# Fitting a minibinder to a Bacillus DNA-binding protein

The binder covered a mixed surface on its target, a DNA-binding protein from Bacillus. Strands and loops supplied a largely hydrophobic patch that took in the N-terminus, while a helix and a strand added acidic side chains. The binder, a 74-residue miniprotein, met this surface with its first and fourth helices.

Target sequence: MMKVLLREDIANRWAVSVERIQELVARDPIFPKPYMILLSEENLYLETDIIAYEMLHVELTRVYIRGRNLRSFL

Starting binder: SYDEIFAIIAQAATFFMGNDPALKAALASLKKKYPNDLKNVGKDLKAFMRKKMGDDSDFFSHIIDKLLKRYGIS

The two are predicted to dock like this:
């Protein structure tokens, strides 16, 4: 079964703020498009699209992010 | 607020079923039945969608659960 991620979920997944996710979305034209855009501009992303994006950015492909600084990318 | 979150939930269901008259009737009925209880709205809406879509409704149920948790209802 497919799963969805909110911007908050992506932020937690990558250990960054929601603001940094918003900046990445604006900066990177290949960032996944939302599966669904809801009222109050809540974006739902497919987890599989986020995983595919992580495969393009090696610093995001690890099982966990402990001990890594993702700020240079994000 | 109840009205804002109800609208978000209704938008999600409409994404799956479109302008289905049975869905519109079910949403109107749920709003009357539970005018201040989004938890039971979500529960009965998931049941309605399961009846209409069968096991294909599992993804919708996942989305509703995610939204209810996002807004502090479950």
């Amino acid at each position: 079964m497919m799963k969805v991620l909110l911007r908050e979920d992506i932020a937690n997944r990558w250990a960054v703020s929601v603001e940094r996710i918003q900046e990445l979305v604006a900066r990177d034209p290949i960032f996944p498009k939302p599966y669904m855009i809801l009222l109050s501009e809540e974006n739902l992303y497919l987890e599989t699209d986020i995983i595919a994006y992580e495969m393009l950015h090696v610093e995001l492909t690890r099982v966990y992010i402990r001990g890594r600084n993702l700020r240079s990318f994000l | 607020s109840y009205d804002e979150i109800f609208a978000i939930i209704a938008q999600a269901a409409t994404f799956f079923m479109g302008n289905d008259p049975a869905l519109k009737a079910a949403l109107a009925s749920l709003k009357k039945k539970y005018p201040n209880d989004l938890k039971n709205v979500g529960k009965d809406l998931k049941a309605f969608m399961r009846k209409k879509m069968g096991d294909d409704s599992d993804f919708f149920s996942h989305i509703i659960d995610k939204l209810l948790k996002r807004y502090g209802i479950s």

Binder helix 1 lay against the target stretch from Y35 to L39. Helix 4 ran from target M1, M2, K3 and V4 past L6 to the acidic E8, D9 and E42.

All structures and outcomes here were computed, and none was measured experimentally. Each step applied one or more mutations to the template, meaning the best design so far, and was judged against it. Mutations always refer to the binder.

## Step 1: I8→L/H62→D/R70→K

In the starting template, I8 rested on target L38. H62 lay against target M1 and K3 and hydrogen-bonded to the V4 backbone, while R70 touched target L6 and formed salt bridges with E8 and E42.

The predicted verdict on I8→L/H62→D/R70→K was a loss, and the template stood. The variant could not be placed reliably on the target, and the cost could not be assigned to any one mutation.

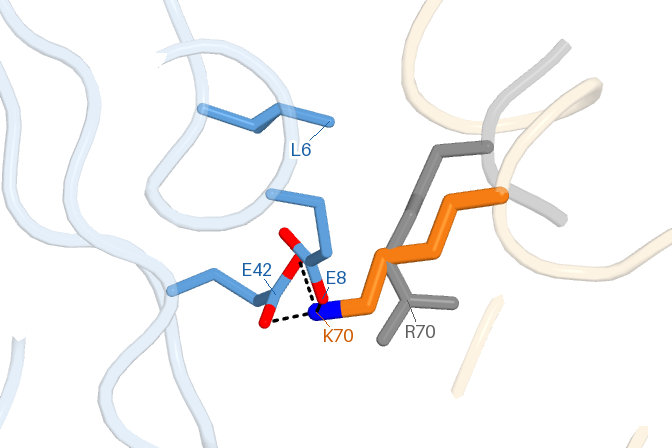
R70→K beside target L6, E8 and E42, with the old side chain in gray, the new one in orange and target residues in blue. Each close-up shows one of several predicted models, with close polar atoms joined by dashes; the text follows the consensus of the predictions, so the two can differ.

## Step 2: F59→L

F59, on helix 4, spread its ring across target M2, K3, V4, Y35 and L46. The expected effect of F59→L was that binding became neither stronger nor weaker, so the template kept phenylalanine.

Leucine reached only target M2 and Y35, but binder D58 picked up a contact with target M1. A fairly large aliphatic side chain could apparently stand in for the ring in this setting.

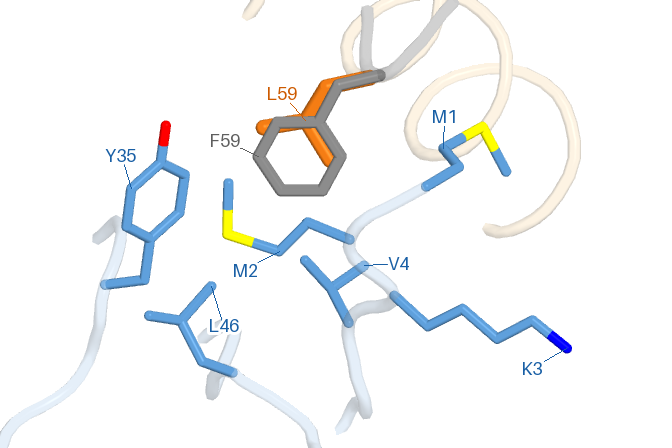
F59→L among target M1, M2, K3, V4, Y35 and L46.

## Step 3: H62→F

H62 combined packing against target M1 and K3 with a hydrogen bond to the V4 backbone. Per the model, H62→F probably lowered affinity sharply, and it was dropped.

No dependable bound structure emerged. Phenylalanine retains a flat ring but lacks histidine's nitrogens, so losing the hydrogen bond was a plausible cause.

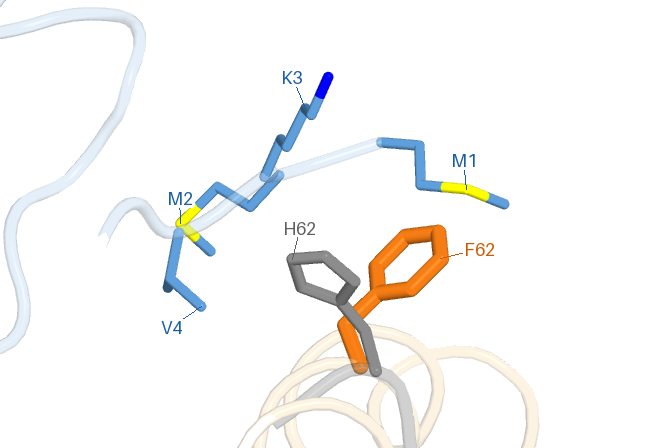
H62→F next to target M1, M2, K3 and V4.

## Step 4: K66→L

K66 laid its hydrocarbon stem along target V4 and L6 and paired its charged tip with D9. For K66→L, the computed verdict was a loss, and lysine stayed.

The variant's position on the target was uncertain. Leucine can offer hydrophobic contact but no salt bridge, which suggested that the charge mattered.

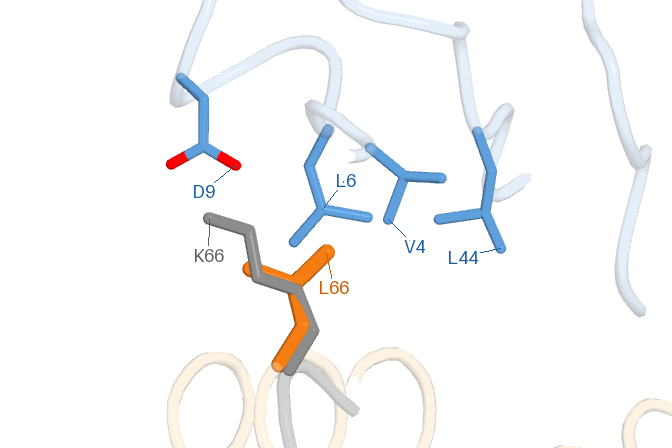
K66→L with target V4, L6, D9 and L44.

## Step 5: A7→K/F59→L/H62→F

A7 only grazed target L39. F59 and H62 together covered the target's N-terminal residues, with F59 also reaching Y35 and L46. The modelled effect of A7→K/F59→L/H62→F was much weaker binding, leaving the template unchanged.

The new contacts could not be established. H62→F was the leading suspect, since it had been very costly alone whereas F59→L had been neutral.

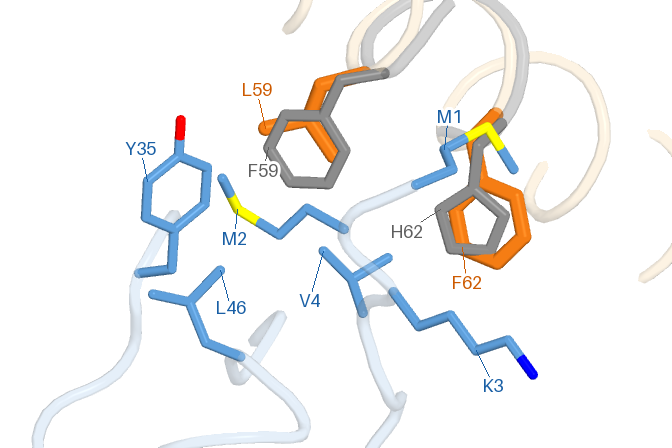
F59→L and H62→F against target M1 to V4, Y35 and L46.

## Step 6: F15→K

F15, on helix 1, leaned on target Y35 and M36. According to the model, F15→K probably boosted affinity, and this variant became the template.

K15 touched target M36 and L38. Nearby, binder A12 met target L38 and binder F16 met target M36; farther off, binder Y71 reached target E42. Binder Q11, however, lost its hydrogen bond to the target I37 backbone. The lysine formed no salt bridge, so the benefit may have come from a flexible side chain letting the binder settle differently.

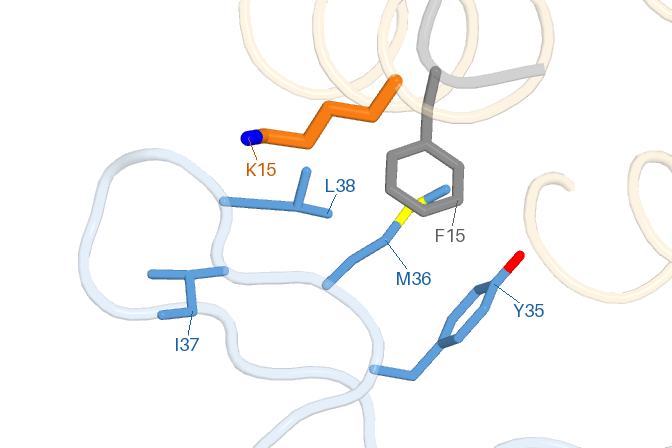
F15→K alongside target Y35, M36, I37 and L38.

## Step 7: Q11→M

In the new template, Q11 lay against target L38 and L39 and hydrogen-bonded to the L39 backbone. Q11→M was assessed as a predicted loss and was not kept.

Methionine preserved the packing but not the hydrogen bond, and binder Y71 lost contact with target E42. Filling a similar space was apparently no substitute for glutamine's amide.

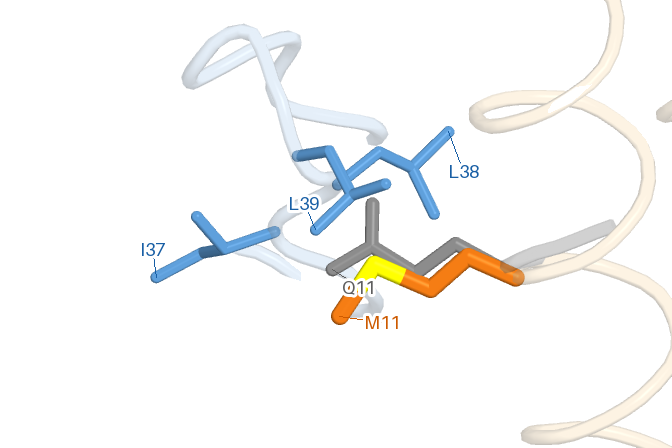
Q11→M beside target I37, L38 and L39.

## Step 8: I63→A

I63, on helix 4, sat against target V4. The predicted effect of I63→A was that binding became far weaker, so isoleucine remained.

The calculation gave no trustworthy arrangement of the complex. Trimming the side chain to a methyl group probably left a hydrophobic gap, a reminder that a modest-looking contact can matter greatly.

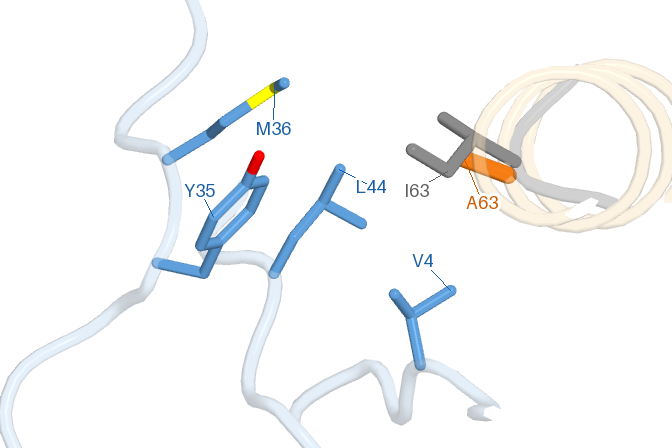
I63→A near target V4, Y35, M36 and L44.

## Step 9: F59→V/H62→E/K66→S

F59 covered target M2, K3, V4 and Y35, H62 bonded to the target V4 backbone, and K66 paired with target D9. Per the model, F59→V/H62→E/K66→S probably cut affinity severely, and the template was retained.

No clear binding mode was found. The mutations removed a ring, a backbone partner and a positive charge at once, and their shares could not be separated.

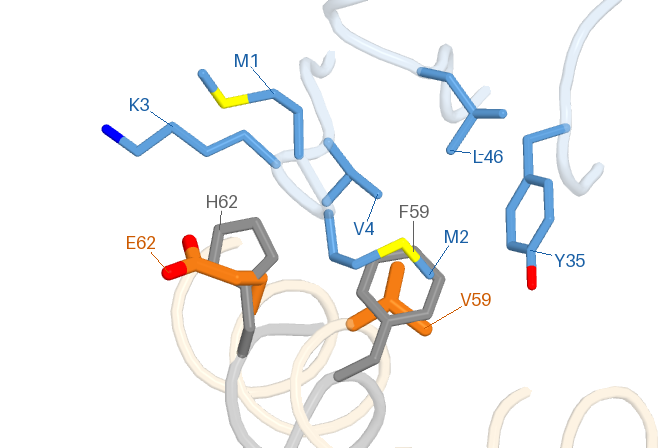
F59→V and H62→E with target M1 to V4, Y35 and L46.

## Step 10: L67→Y

Binder L67 made a leucine-to-leucine contact with target L38. The computed verdict on L67→Y was a large loss, and it was set aside.

Without a reliable structure, the cause could only be inferred: tyrosine's long, rigid ring and hydroxyl may not have fitted a space suited to leucine.

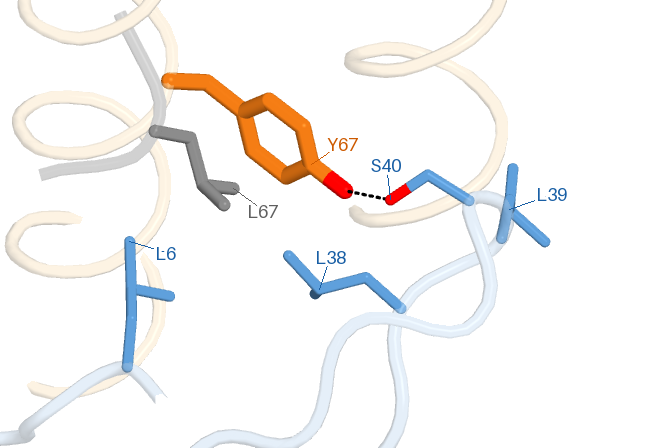
L67→Y near target L6, L38, L39 and S40.

## Step 11: K15→H/I63→V/K66→I

K15 touched target M36 and L38. I63 and K66 both met target V4, and K66 also bridged to target D9. The expected effect of K15→H/I63→V/K66→I was much weaker binding, so none was carried forward.

The bound geometry was unresolved. Removing the charge at position 66 echoed step 4, although the smaller valine or the histidine could also have contributed.

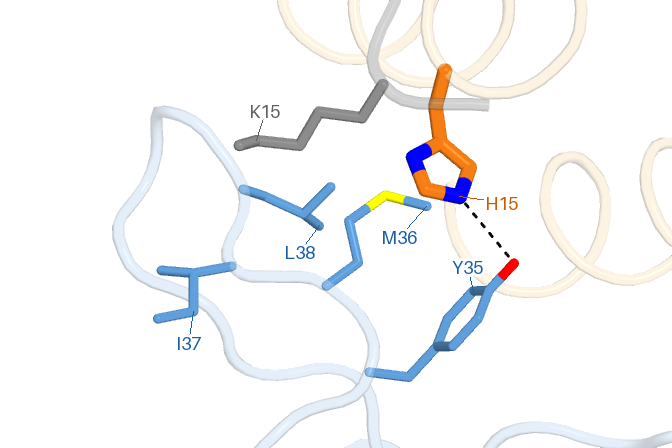
K15→H beside target Y35, M36, I37 and L38.

## Step 12: R70→Y

R70 rested on target L6 and E42 and formed salt bridges with E8 and E42. The model indicated that R70→Y probably lowered affinity greatly, and the template kept arginine.

Tyrosine held on to target L6 alone. Helix 1 contacts also shifted away from target L38 and L39 toward Y35 and M36, and binder Q11 regained its bond to the target I37 backbone. That apparently could not offset leaving the target's glutamates without their positive partner.

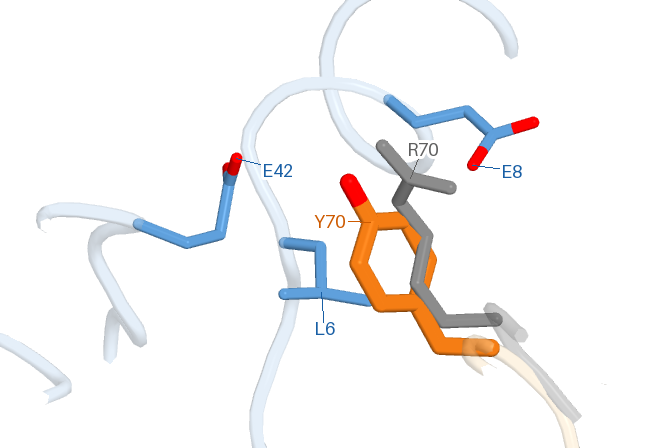
R70→Y with target L6, E8 and E42.

## Step 13: Q11→I

Q11 contacted target L38 and L39, its amide bonded to the L39 backbone. For Q11→I, the predicted verdict was a large loss, and glutamine stayed.

The variant had no convincing placement. Like methionine, isoleucine cannot make the side-chain hydrogen bond, and its branching close to the backbone may have spoiled the packing too.

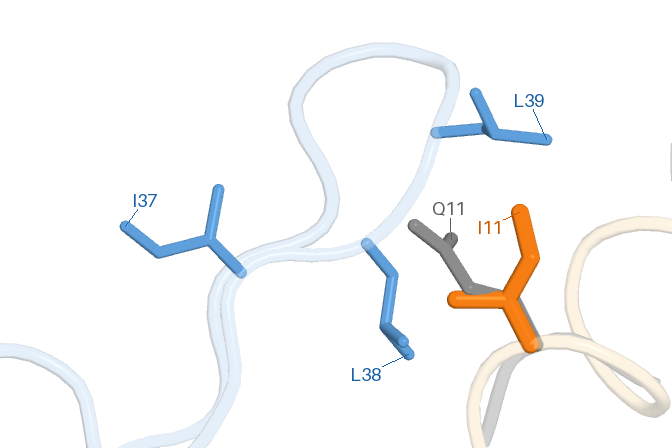
Q11→I near target I37, L38 and L39, with the variant laid onto the template's pose.

## Step 14: F59→V

F59 lay across target M2, K3, V4 and Y35. The computed effect of F59→V was that binding became far weaker, and the mutation was rejected.

No new contacts could be read with confidence. Since leucine had been tolerated in step 2, valine's shorter reach or poorer fit to a helix was a likelier cause than the missing ring alone.

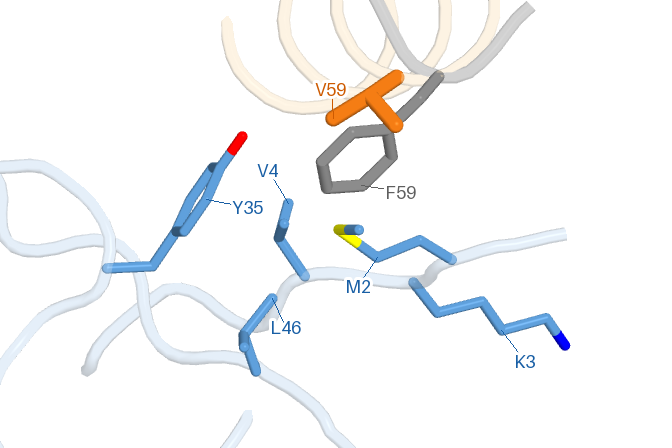
F59→V among target M2, K3, V4, Y35 and L46.

## Step 15: A12→V/F59→L/R70→K

A12 touched target L38, F59 covered target M2, K3, V4 and Y35, and R70 engaged target L6, E8 and E42. Per the model, A12→V/F59→L/R70→K probably raised affinity, and all three mutations entered the template.

V12 settled on target M36, L59 kept target M2 and Y35, and K70 preserved arginine's packing and salt bridges. Binder Q11 gained contact with target M36 and a bond to the I37 backbone, while binder K15 moved from target L38 to Y35. Binder I8 and F16 lost touch with target L39 and M36, respectively. Better seating of helix 1 was a possible explanation, but no mutation was isolated.

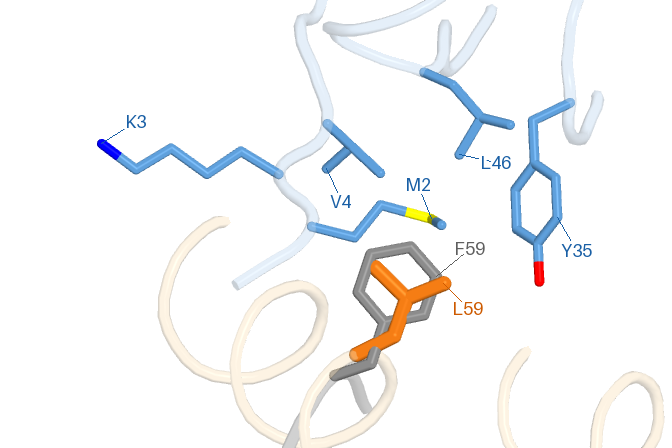
F59→L beside target M2, K3, V4, Y35 and L46.

## Step 16: L59→F

L59 touched target M2 and Y35. The modelled verdict on L59→F was a gain, and the variant became the template, still carrying V12, K15 and K70.

The ring added target K3, V4 and L46, although binder H62 gave up some packing against target V4. Broader coverage probably explained the advantage, which step 2 had not shown in a different background. The result also suggested that the gain in step 15 had come from A12→V, R70→K or both.

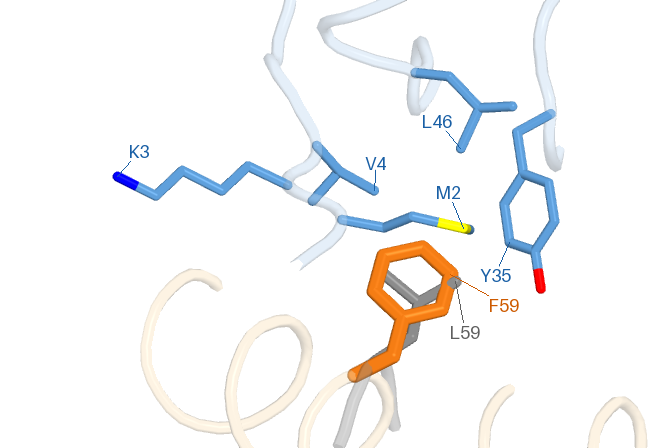
L59→F among target M2, K3, V4, Y35 and L46.

## Step 17: I8→V/Q11→R/F59→Y

I8 rested on target L38. Q11 touched target M36, L38 and L39 and bonded to the I37 and L39 backbone, while F59 filled the patch around target V4 and Y35. The expected effect of I8→V/Q11→R/F59→Y was much weaker binding, so the template stood.

The complex could not be modelled with confidence. Replacing Q11 had been costly before, but the shorter valine or tyrosine's added hydroxyl may also have hurt.

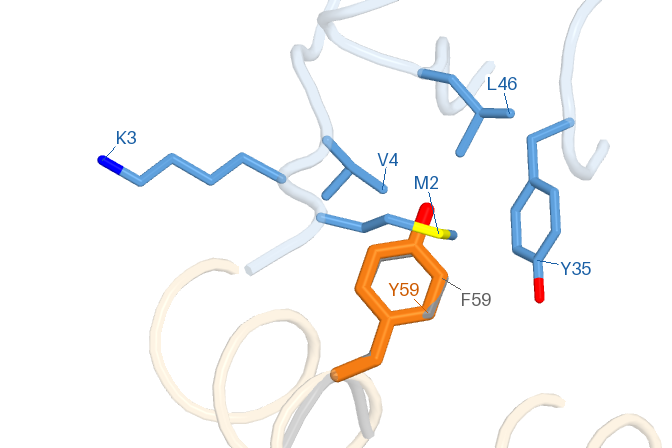
F59→Y near target M2, K3, V4, Y35 and L46, with the variant superimposed on the template's pose.

## Step 18: D58→A/K66→R/Y71→T

D58 just brushed target M1. K66 lay on target V4 and L6 and paired with D9, and Y71 hydrogen-bonded to target E42. According to the model, D58→A/K66→R/Y71→T probably reduced affinity steeply, and it was discarded.

No reliable contacts were available to explain this. Threonine may have been too short to reach target E42, or arginine may have fitted poorly despite keeping the charge; a role for D58→A could not be excluded.

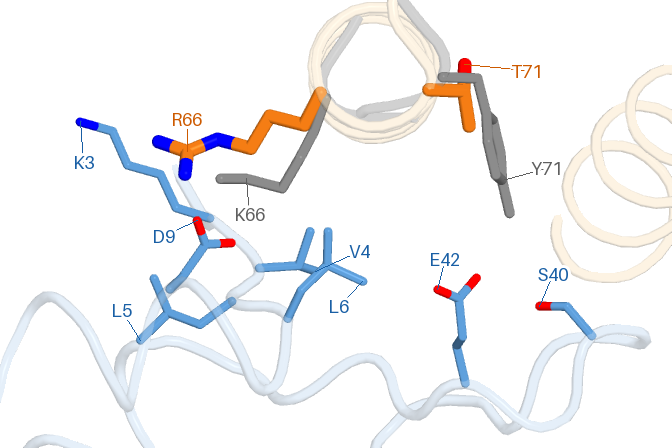
K66→R and Y71→T near target V4, L6, D9, S40 and E42, with the variant laid onto the template's pose.

## The best design and what the target favored

The best design was the template from step 16. It differed from the start by A12→V/F15→K/R70→K, ranked far above it in the predictions, and had a confidently modelled interface.

Final binder: SYDEIFAIIAQVATKFMGNDPALKAALASLKKKYPNDLKNVGKDLKAFMRKKMGDDSDFFSHIIDKLLKKYGIS

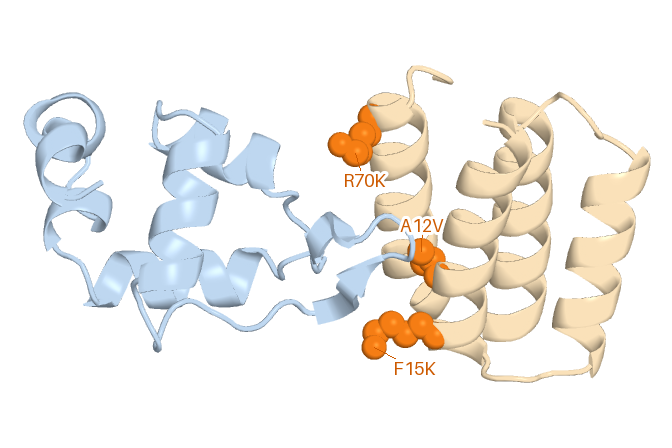
The final complex, with the target in pale blue, the binder in pale orange and the side chains changed by A12→V/F15→K/R70→K as orange spheres.

On binder helix 1, the predictions favored glutamine at position 11, bonding to the backbone of target I37 and L39. Hydrophobic I8 and V12 flanked it, on target L38 and M36, though neither was tested alone. At position 15, lysine was preferred to phenylalanine beside target Y35 and M36.

On helix 4, they favored a large hydrophobic residue at 59, with phenylalanine ahead in the final background, and histidine at 62 for the target V4 backbone. Isoleucine at 63 and leucine at 67 suited target V4 and L38. The acidic residues called for long, positive side chains: lysine at 66 for target D9, and lysine or arginine at 70 for target E8 and E42. Binder Y71 added a hydrogen bond to target E42.

The predictions argued against trading the backbone hydrogen bonds at 11 and 62 for hydrophobic bulk, removing the charge at 66 or 70, shrinking 59 to valine or 63 to alanine, and enlarging 67 to tyrosine.